Designing a minibinder for immunity protein 50 of Stenotrophomonas rhizophila

Our target was immunity protein 50 of a polymorphic toxin system from Stenotrophomonas rhizophila, or possibly one domain of it.

The target sequence: MSAEEKIKRYLFDKGDLHDCVVESFSWHPKARRFEVSILDVNAGFLGLPEYPGRQPATFVLAGVSALGIELEVLSERLVIFEILLSGTGKELSLDMGISPGGKISIAFAELSVVE

The starting design, a 79-residue minibinder: DEAEKLLEEKMREFLEENKEEFGGEVNEKLVEAMKELFKEEAKEQLKEFGPEDFLKVIQNILRKAKSPEKKEELKALAQ

The two are predicted to dock like this:
């Protein structure tokens, strides 16, 4: 299974992070690394029998070649309502729709998940 | 095919269970709007994850349909 396929599987198993809260994000220019910390990657399942419990995680994106952060409202809660991983190999893109308004877009080479 | 038929059946069940949020009635415009809203995502996920994950794909779509953003899109398409 390719690295891209593993990431897609993780997102799929987590309901594409729908309703997940972005706790924080950070840009590390020397390392060309972007990080997104999620409060609970299982939050889309809250109130459902399949909810497996709270699981924080940090998405570590390396080899970042483009980064766009657009927040229409600076809310205390930034909620993911859609996420798309596209591209292949080392030319990947992650696009996140943010509620109550905005988006975060990253072009990158590698993604790992730290739980 | 069988995957699309199952998805439509589950969409109808979802809309009926939640019909008060959609004007108290489930009609064919609402069903078609839901199918249109999620059509490309369903095709991509079924292609990516295979038939053993059909129920998970359907569950993911239905969970997304509960979000306020998607409900507003669904209502707009159903007009």

The site on the target included a helical stretch bearing Glu5, Lys8, Arg9, Phe12 and Asp13, followed by a loop with Gly15, Asp16 and His18. It also took in helical Gly44 and Phe45, loop residues Leu48 and Glu50, and strand residues Phe81, Glu82 and Ser99.

Every structure and binding effect described here was inferred by computation, and none was observed in an experiment. In each round, a script mutated the best design so far, the incumbent, and the variant was compared with it. Mutations always refer to the binder. The starting design could not be placed on the target with confidence.

Round 1. We began with K70G, in the binder's fourth helix, where Lys70 had no assignable contacts. The mutation was predicted to be deleterious and was dropped. The variant had no reliable placement either, so contacts could not explain the result, although glycine does tend to destabilize helices.

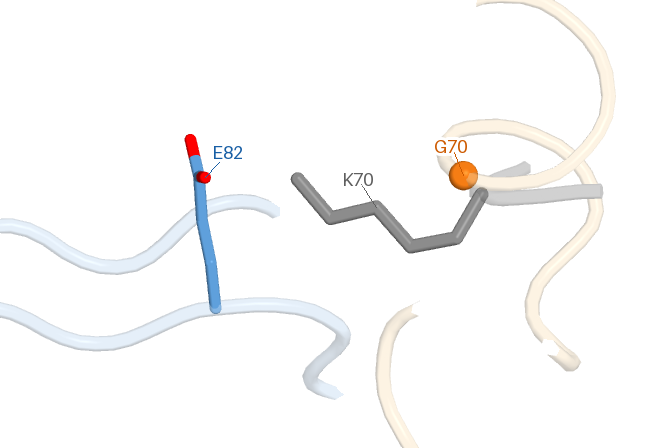
K70G near the target's Glu82, with the old side chain in gray, the new one in orange and target residues in blue. Throughout, dashed lines are the polar contacts of just the one model drawn; the text goes by what most predictions agree on, which may be fewer bonds.

Round 2. F49E exchanged an aromatic ring in the binder's second helix for a negative charge. What Phe49 touched was still unknown. The prediction was deleterious, and the starting design remained the incumbent. With neither design convincingly docked, there was no interface from which to read a cause.

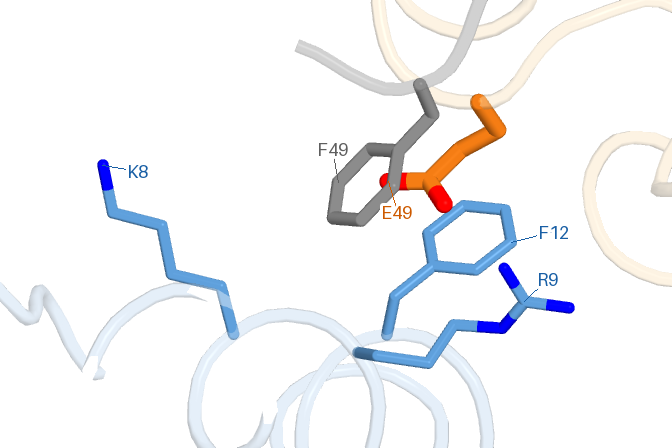
F49E with the target's Lys8, Arg9 and Phe12.

Round 3. K56V and R63K came together in the third helix, where neither Lys56 nor Arg63 had a known partner. The pair was predicted to be deleterious and was set aside. The binding mode stayed unresolved, and the two mutations could not be judged separately.

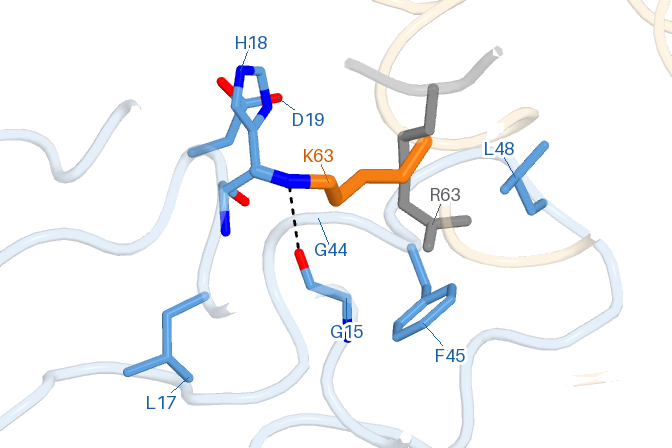
R63K among target residues including Gly15, His18, Asp19 and Phe45.

Round 4. E48L replaced the second helix's Glu48, also without assignable contacts, with a hydrophobic residue. This was predicted to be beneficial, and the variant became the incumbent. A credible complex now appeared, with Leu48 resting against the target's Glu5 and Lys8. Charged side chains have hydrocarbon stems, and leucine probably covered these while removing a charge that could repel Glu5.

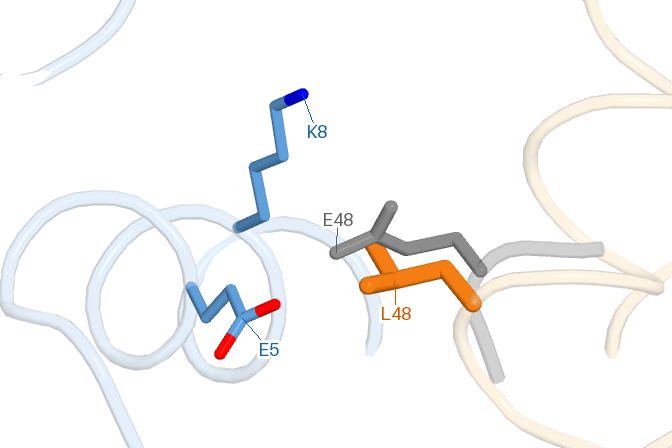
E48L beside the target's Glu5 and Lys8.

Round 5. F49S put a small polar residue in place of the binder's Phe49, which now lay against the target's Arg9 and Phe12. The predicted effect was strongly deleterious, so Phe49 stayed. The variant lost its well-defined position on the target. Serine presumably could not replace a broad ring that met both an arginine and another aromatic.

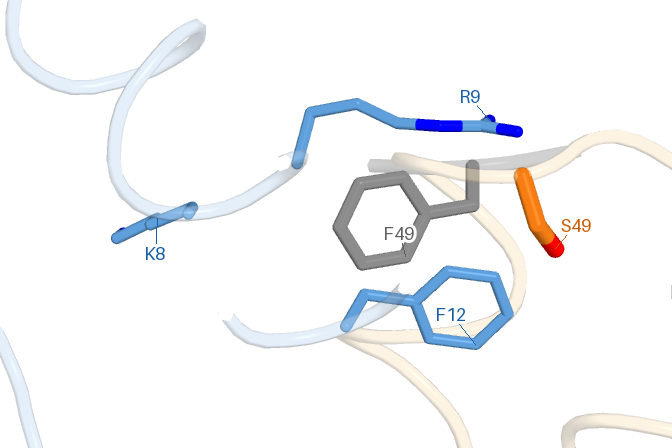
F49S with the target's Lys8, Arg9 and Phe12.

Round 6. D53E lengthened an acidic side chain in the third helix. The binder's Asp53 had formed a salt bridge with the target's Arg9 and packed against its Phe12. The mutation was predicted to be beneficial and was carried forward. Glu53 kept the same partners, so the contacts alone did not explain the gain. Its extra methylene may have eased the reach, and glutamate generally suits a helix better than aspartate.

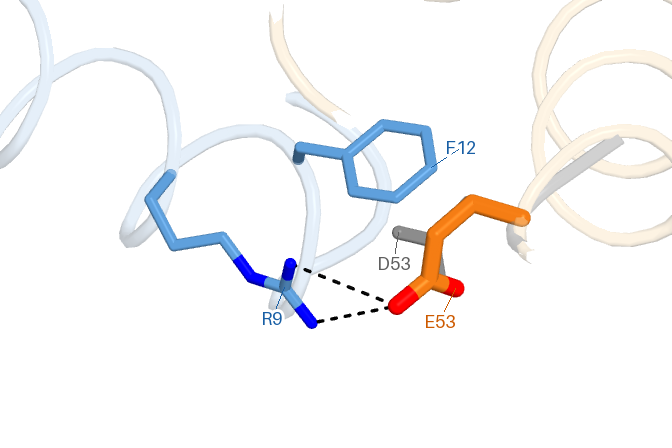
D53E beside the target's Arg9 and Phe12.

Round 7. E44Q and L48V altered neighboring turns of the second helix. The binder's Glu44 had been salt-bridged to the target's Lys8, while Leu48 leaned on that lysine and on Glu5. Together they were predicted to be deleterious, and both were discarded. Neither new residue held a lasting contact, although binder Glu73 no longer sat near target Glu82. Glutamine lacked the charge and valine probably lacked the reach, but their shares of the loss were unknown.

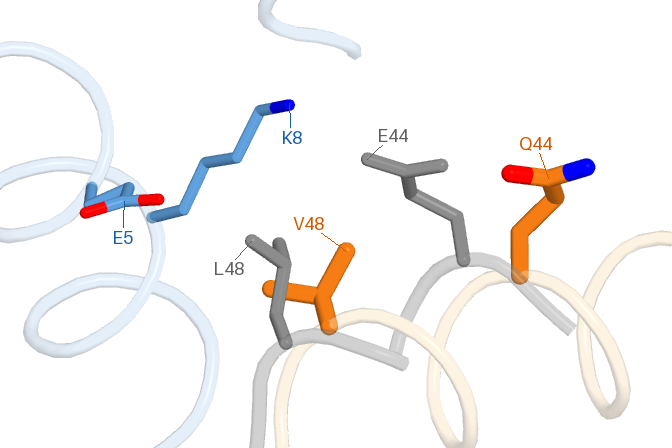
L48V and E44Q with the target's Glu5 and Lys8.

Round 8. F49Y was combined with E69R. The binder's Phe49 had been nestled against the target's Lys8, Arg9 and Phe12, while Glu69, in the fourth helix, touched the target's Phe81 and hydrogen-bonded to its Ser99. The combination came out as deleterious in the prediction, leaving the incumbent in place. The variant could not be reliably docked. Two separate contact patches had been altered, and either change could have been responsible.

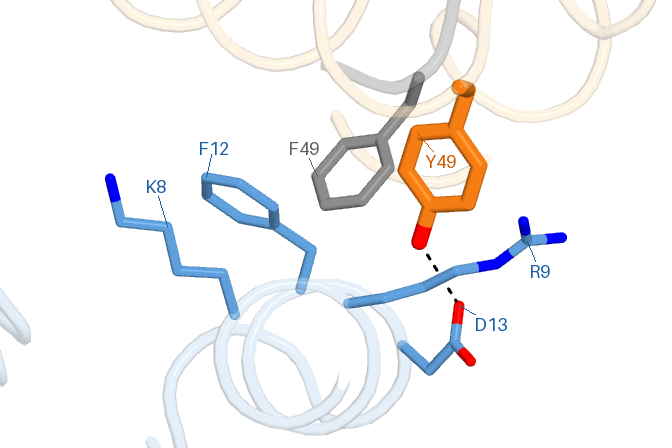
F49Y with the target's Lys8, Arg9, Phe12 and Asp13.

Round 9. E73R reversed a charge in the fourth helix, where the binder's Glu73 sat close to the target's similarly charged Glu82. The mutation was predicted to be essentially neutral and was not kept. Arg73 found no steady partner, and binder Lys64 replaced Arg63 against the target's His18. Removing an apparent repulsion was not enough, perhaps because binder Lys70 already engaged Glu82.

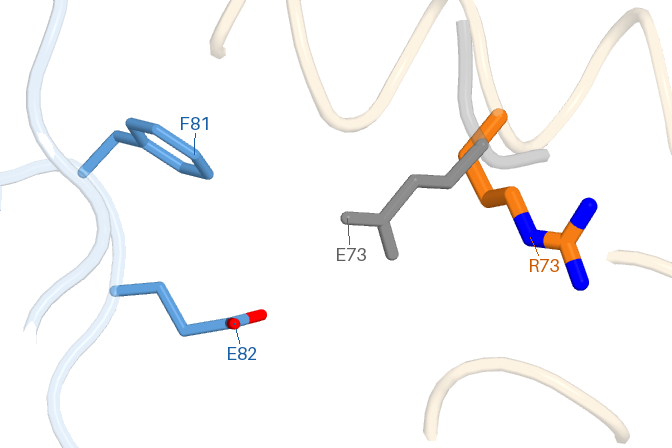
E73R near the target's Phe81 and Glu82.

Round 10. K70T shortened the binder's Lys70, which both packed against the target's Glu82 and formed a salt bridge with it. A deleterious effect was predicted, and the lysine was retained. Thr70 made no persistent contact, and binder Gln45 lost a hydrogen bond to target Asp16. Although Glu73 also ceased to crowd Glu82, the loss of the ion pair probably mattered more.

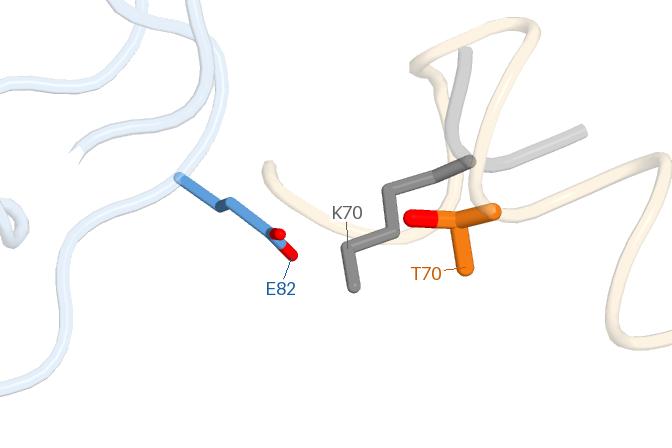
K70T near the target's Glu82.

Round 11. F49Y was tried alone, adding a hydroxyl to the binder ring that rested on the target's Lys8, Arg9 and Phe12. It was predicted to be deleterious and was rejected. Tyr49 still packed on Arg9 and Phe12 and made hydrogen bonds to the backbone of Lys8 and Arg9, but no longer packed on Lys8. New hydrogen bonds need not repay the cost of taking a hydroxyl out of water, and this spot seemed to prefer a wholly nonpolar ring.

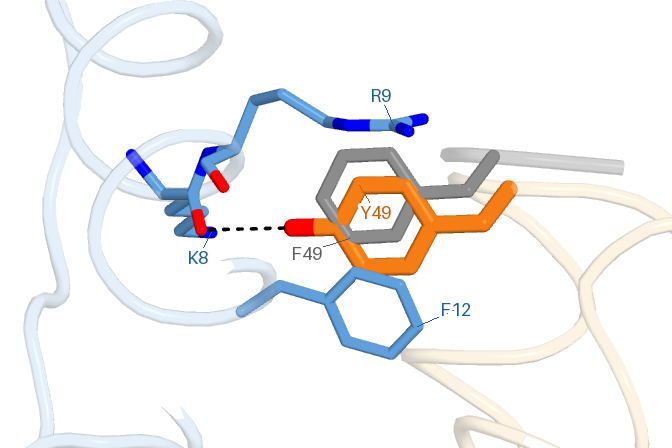
F49Y against the target's Lys8, Arg9 and Phe12.

Round 12. K56Y introduced an aromatic residue into the third helix. The binder's Lys56 had lain along the target's Phe12 and formed a salt bridge with Asp13, while sitting near the positive Arg9. The mutation was predicted to be strongly deleterious, so the incumbent stood. No dependable binding mode remained. Lysine probably supplied both a flexible stem for Phe12 and a charge for Asp13, which a rigid, uncharged ring could not do.

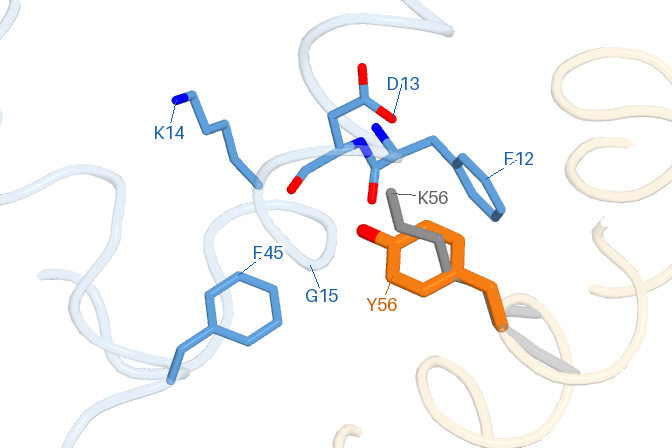
K56Y, laid onto the earlier design's pose, with target residues including Phe12, Asp13 and Phe45.

Round 13. K70E reversed the charge of the binder's Lys70, still packed against and paired with the target's Glu82. The prediction was deleterious, and the mutation was dropped. The variant's placement became uncertain. A plausible reason was that Glu70 removed the salt bridge and, alongside binder Glu73, presented more negative charge to an acidic residue.

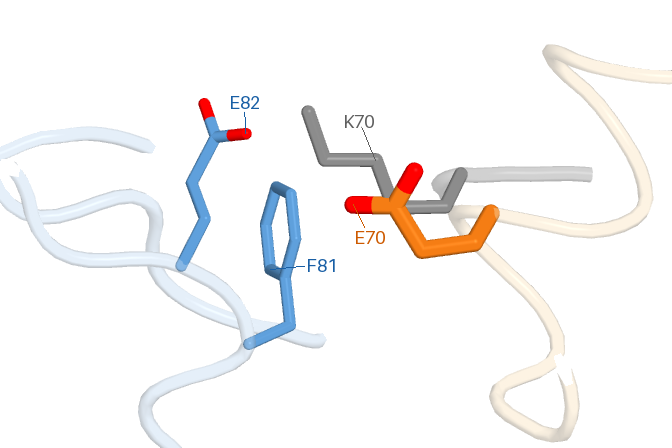
K70E near the target's Phe81 and Glu82.

Round 14. V57A trimmed the binder's Val57, a third-helix residue touching the target's Phe12. This mutation was predicted to be beneficial, giving us a new incumbent. Ala57 still reached Phe12, but binder Glu53 moved near the target's like-charged Asp13, and Gln45 lost its hydrogen bond to target Asp16. Those shifts did not explain a gain. Alanine may have let the ring settle more comfortably, and it also favors helices more than valine does.

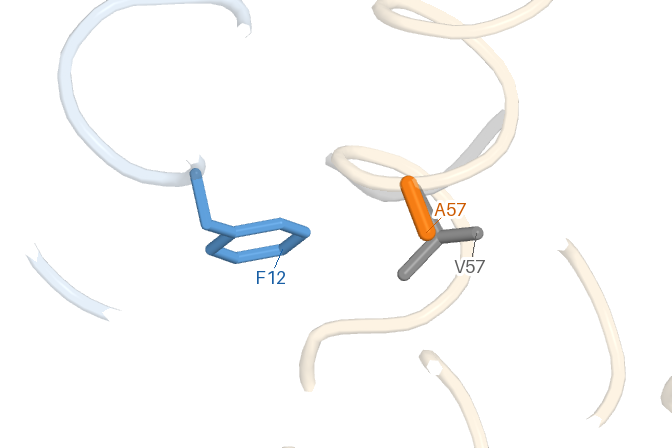
V57A beside the target's Phe12.

Round 15. E73R was tested on this incumbent, in which the binder's Glu73 had no regular contact with the target. Its predicted effect was about neutral, and it was not adopted. Arg73 was likewise unengaged, and binder Lys64 again took over from Arg63 at the target's His18. With Lys70 present, either charge at position 73 seemed to serve about equally.

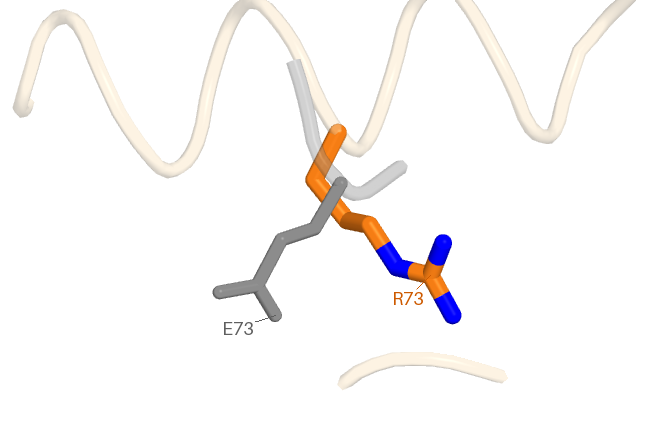
E73R, with no target residue close enough to be drawn.

Round 16. Q45F and N60I made two polar binder positions hydrophobic. Gln45, in the second helix, had packed against the target's Phe12. Asn60, in the third, had hydrogen-bonded to the backbone of Phe12 and touched Gly15. The pair was predicted to be deleterious and went no further. The binder's new Phe45 still met Phe12, and Ile60 touched the target's Phe12, Gly15 and Asp16, but the hydrogen bond was gone and Ala57 lost its contact with Phe12. Lost polar bonding or added bulk could have been the cause, and neither mutation was tested alone.

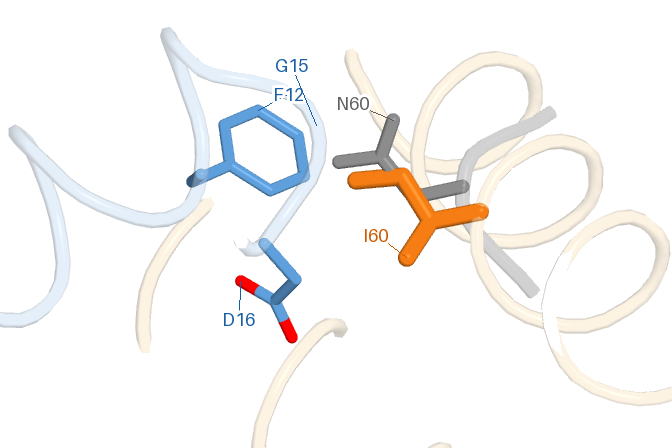
N60I with the target's Phe12, Gly15 and Asp16.

Round 17. K70L, E73R and L74I arrived together in the fourth helix. The binder's Lys70 now packed against the target's Phe81 and paired with Glu82, whereas Glu73 and Leu74 had no stable target contacts. The trio was predicted to be beneficial, and all three entered the incumbent. Leu70 only grazed Phe81 and Glu82, and Ile74 stayed unengaged, but Arg73 formed a salt bridge with Glu82. Binder Lys64 also gained contact with target His18. Since E73R alone had been predicted to be neutral, removing Lys70 may have freed Glu82 for the arginine, although the gain belonged to the set.

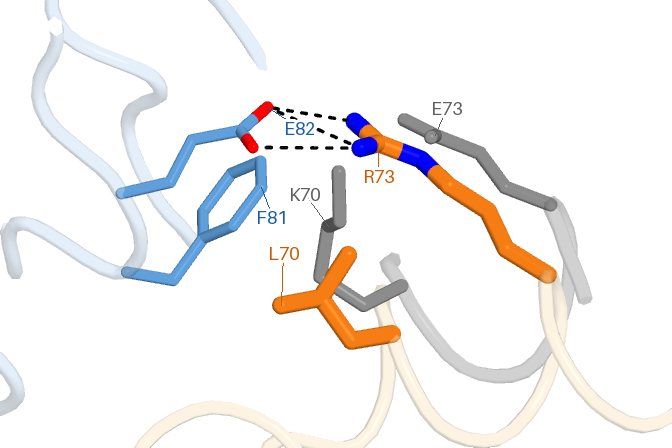
K70L and E73R with the target's Phe81 and Glu82.

Round 18. A57W placed the largest side chain where the binder's Ala57 touched the target's Phe12. The effect was predicted to be deleterious, and alanine stayed. Trp57 also packed on Phe12. Binder Glu44 gained packing against target Lys8 and binder Lys64 gained a salt bridge to target Asp16, but Phe49 lost its contact with Lys8. With alanine favored over both valine and tryptophan, space here was probably tight.

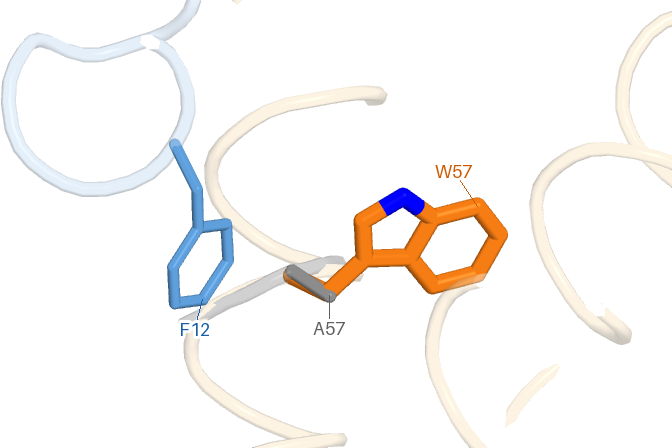
A57W beside the target's Phe12.

Round 19. N27D, in a binder loop, was paired with L37Q, in the second helix. Neither Asn27 nor Leu37 had held a steady contact with the target. The two were predicted to be beneficial together and were kept. Asp27 remained unengaged, and Gln37 merely brushed the target's Glu82. Elsewhere, binder Glu44 gained packing against target Lys8, and binder Lys64 both packed against and salt-bridged to target Asp16. The effect may therefore have been an indirect adjustment of the helices, attributable to neither mutation individually.

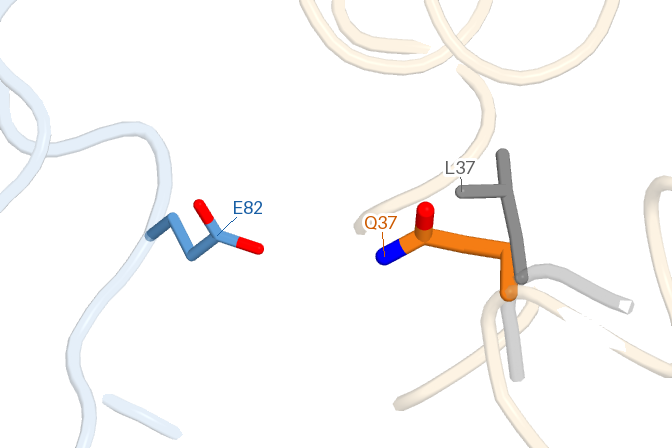
L37Q near the target's Glu82.

That variant was the best design overall, carrying N27D, L37Q, E48L, D53E, V57A, K70L, E73R and L74I. It was predicted to be far better than the starting design, and its interface was modelled with confidence.

The final sequence: DEAEKLLEEKMREFLEENKEEFGGEVDEKLVEAMKEQFKEEAKEQLKLFGPEEFLKAIQNILRKAKSPELKERIKALAQ

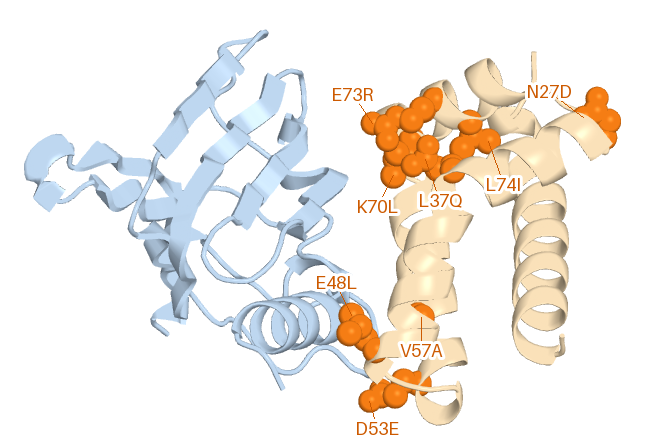
The whole final complex, with the target in pale blue, the binder in pale orange and the side chains that differ from the start as orange spheres.

So what did this target want from a binder? The predictions favored a close fit around the target's Phe12, supplied by the binder's Gln45, Phe49, Glu53, Lys56, Ala57 and Asn60. They preferred a plain aromatic ring at 49, glutamate at 53 to pair with the target's Arg9, lysine at 56 to reach its Asp13, and a small residue at 57. Asn60 provided a hydrogen bond to the target's backbone. Beside this patch, they favored leucine at 48 against the target's Glu5 and Lys8, accompanied by binder Glu44 paired with that lysine.

Farther along, the modelled interface used binder Arg63 against the target's His18 and Phe45, binder Lys64 against Asp16 and His18, and binder Glu69 against Phe81 and Ser99, though none of these positions was tested alone. The target's Glu82 appeared to want one positive partner, either Lys70 or, in the company of Leu70 and Ile74, Arg73.

The predictions disfavored serine, glutamate or even tyrosine at 49, bulky rings at 56 or 57, the joint replacement of Gln45 and Asn60 with hydrophobic residues, and any change that left the target's Glu82 without a positive partner. They favored complementary charges and well-sized side chains over simply adding bulk or hydrogen bonds.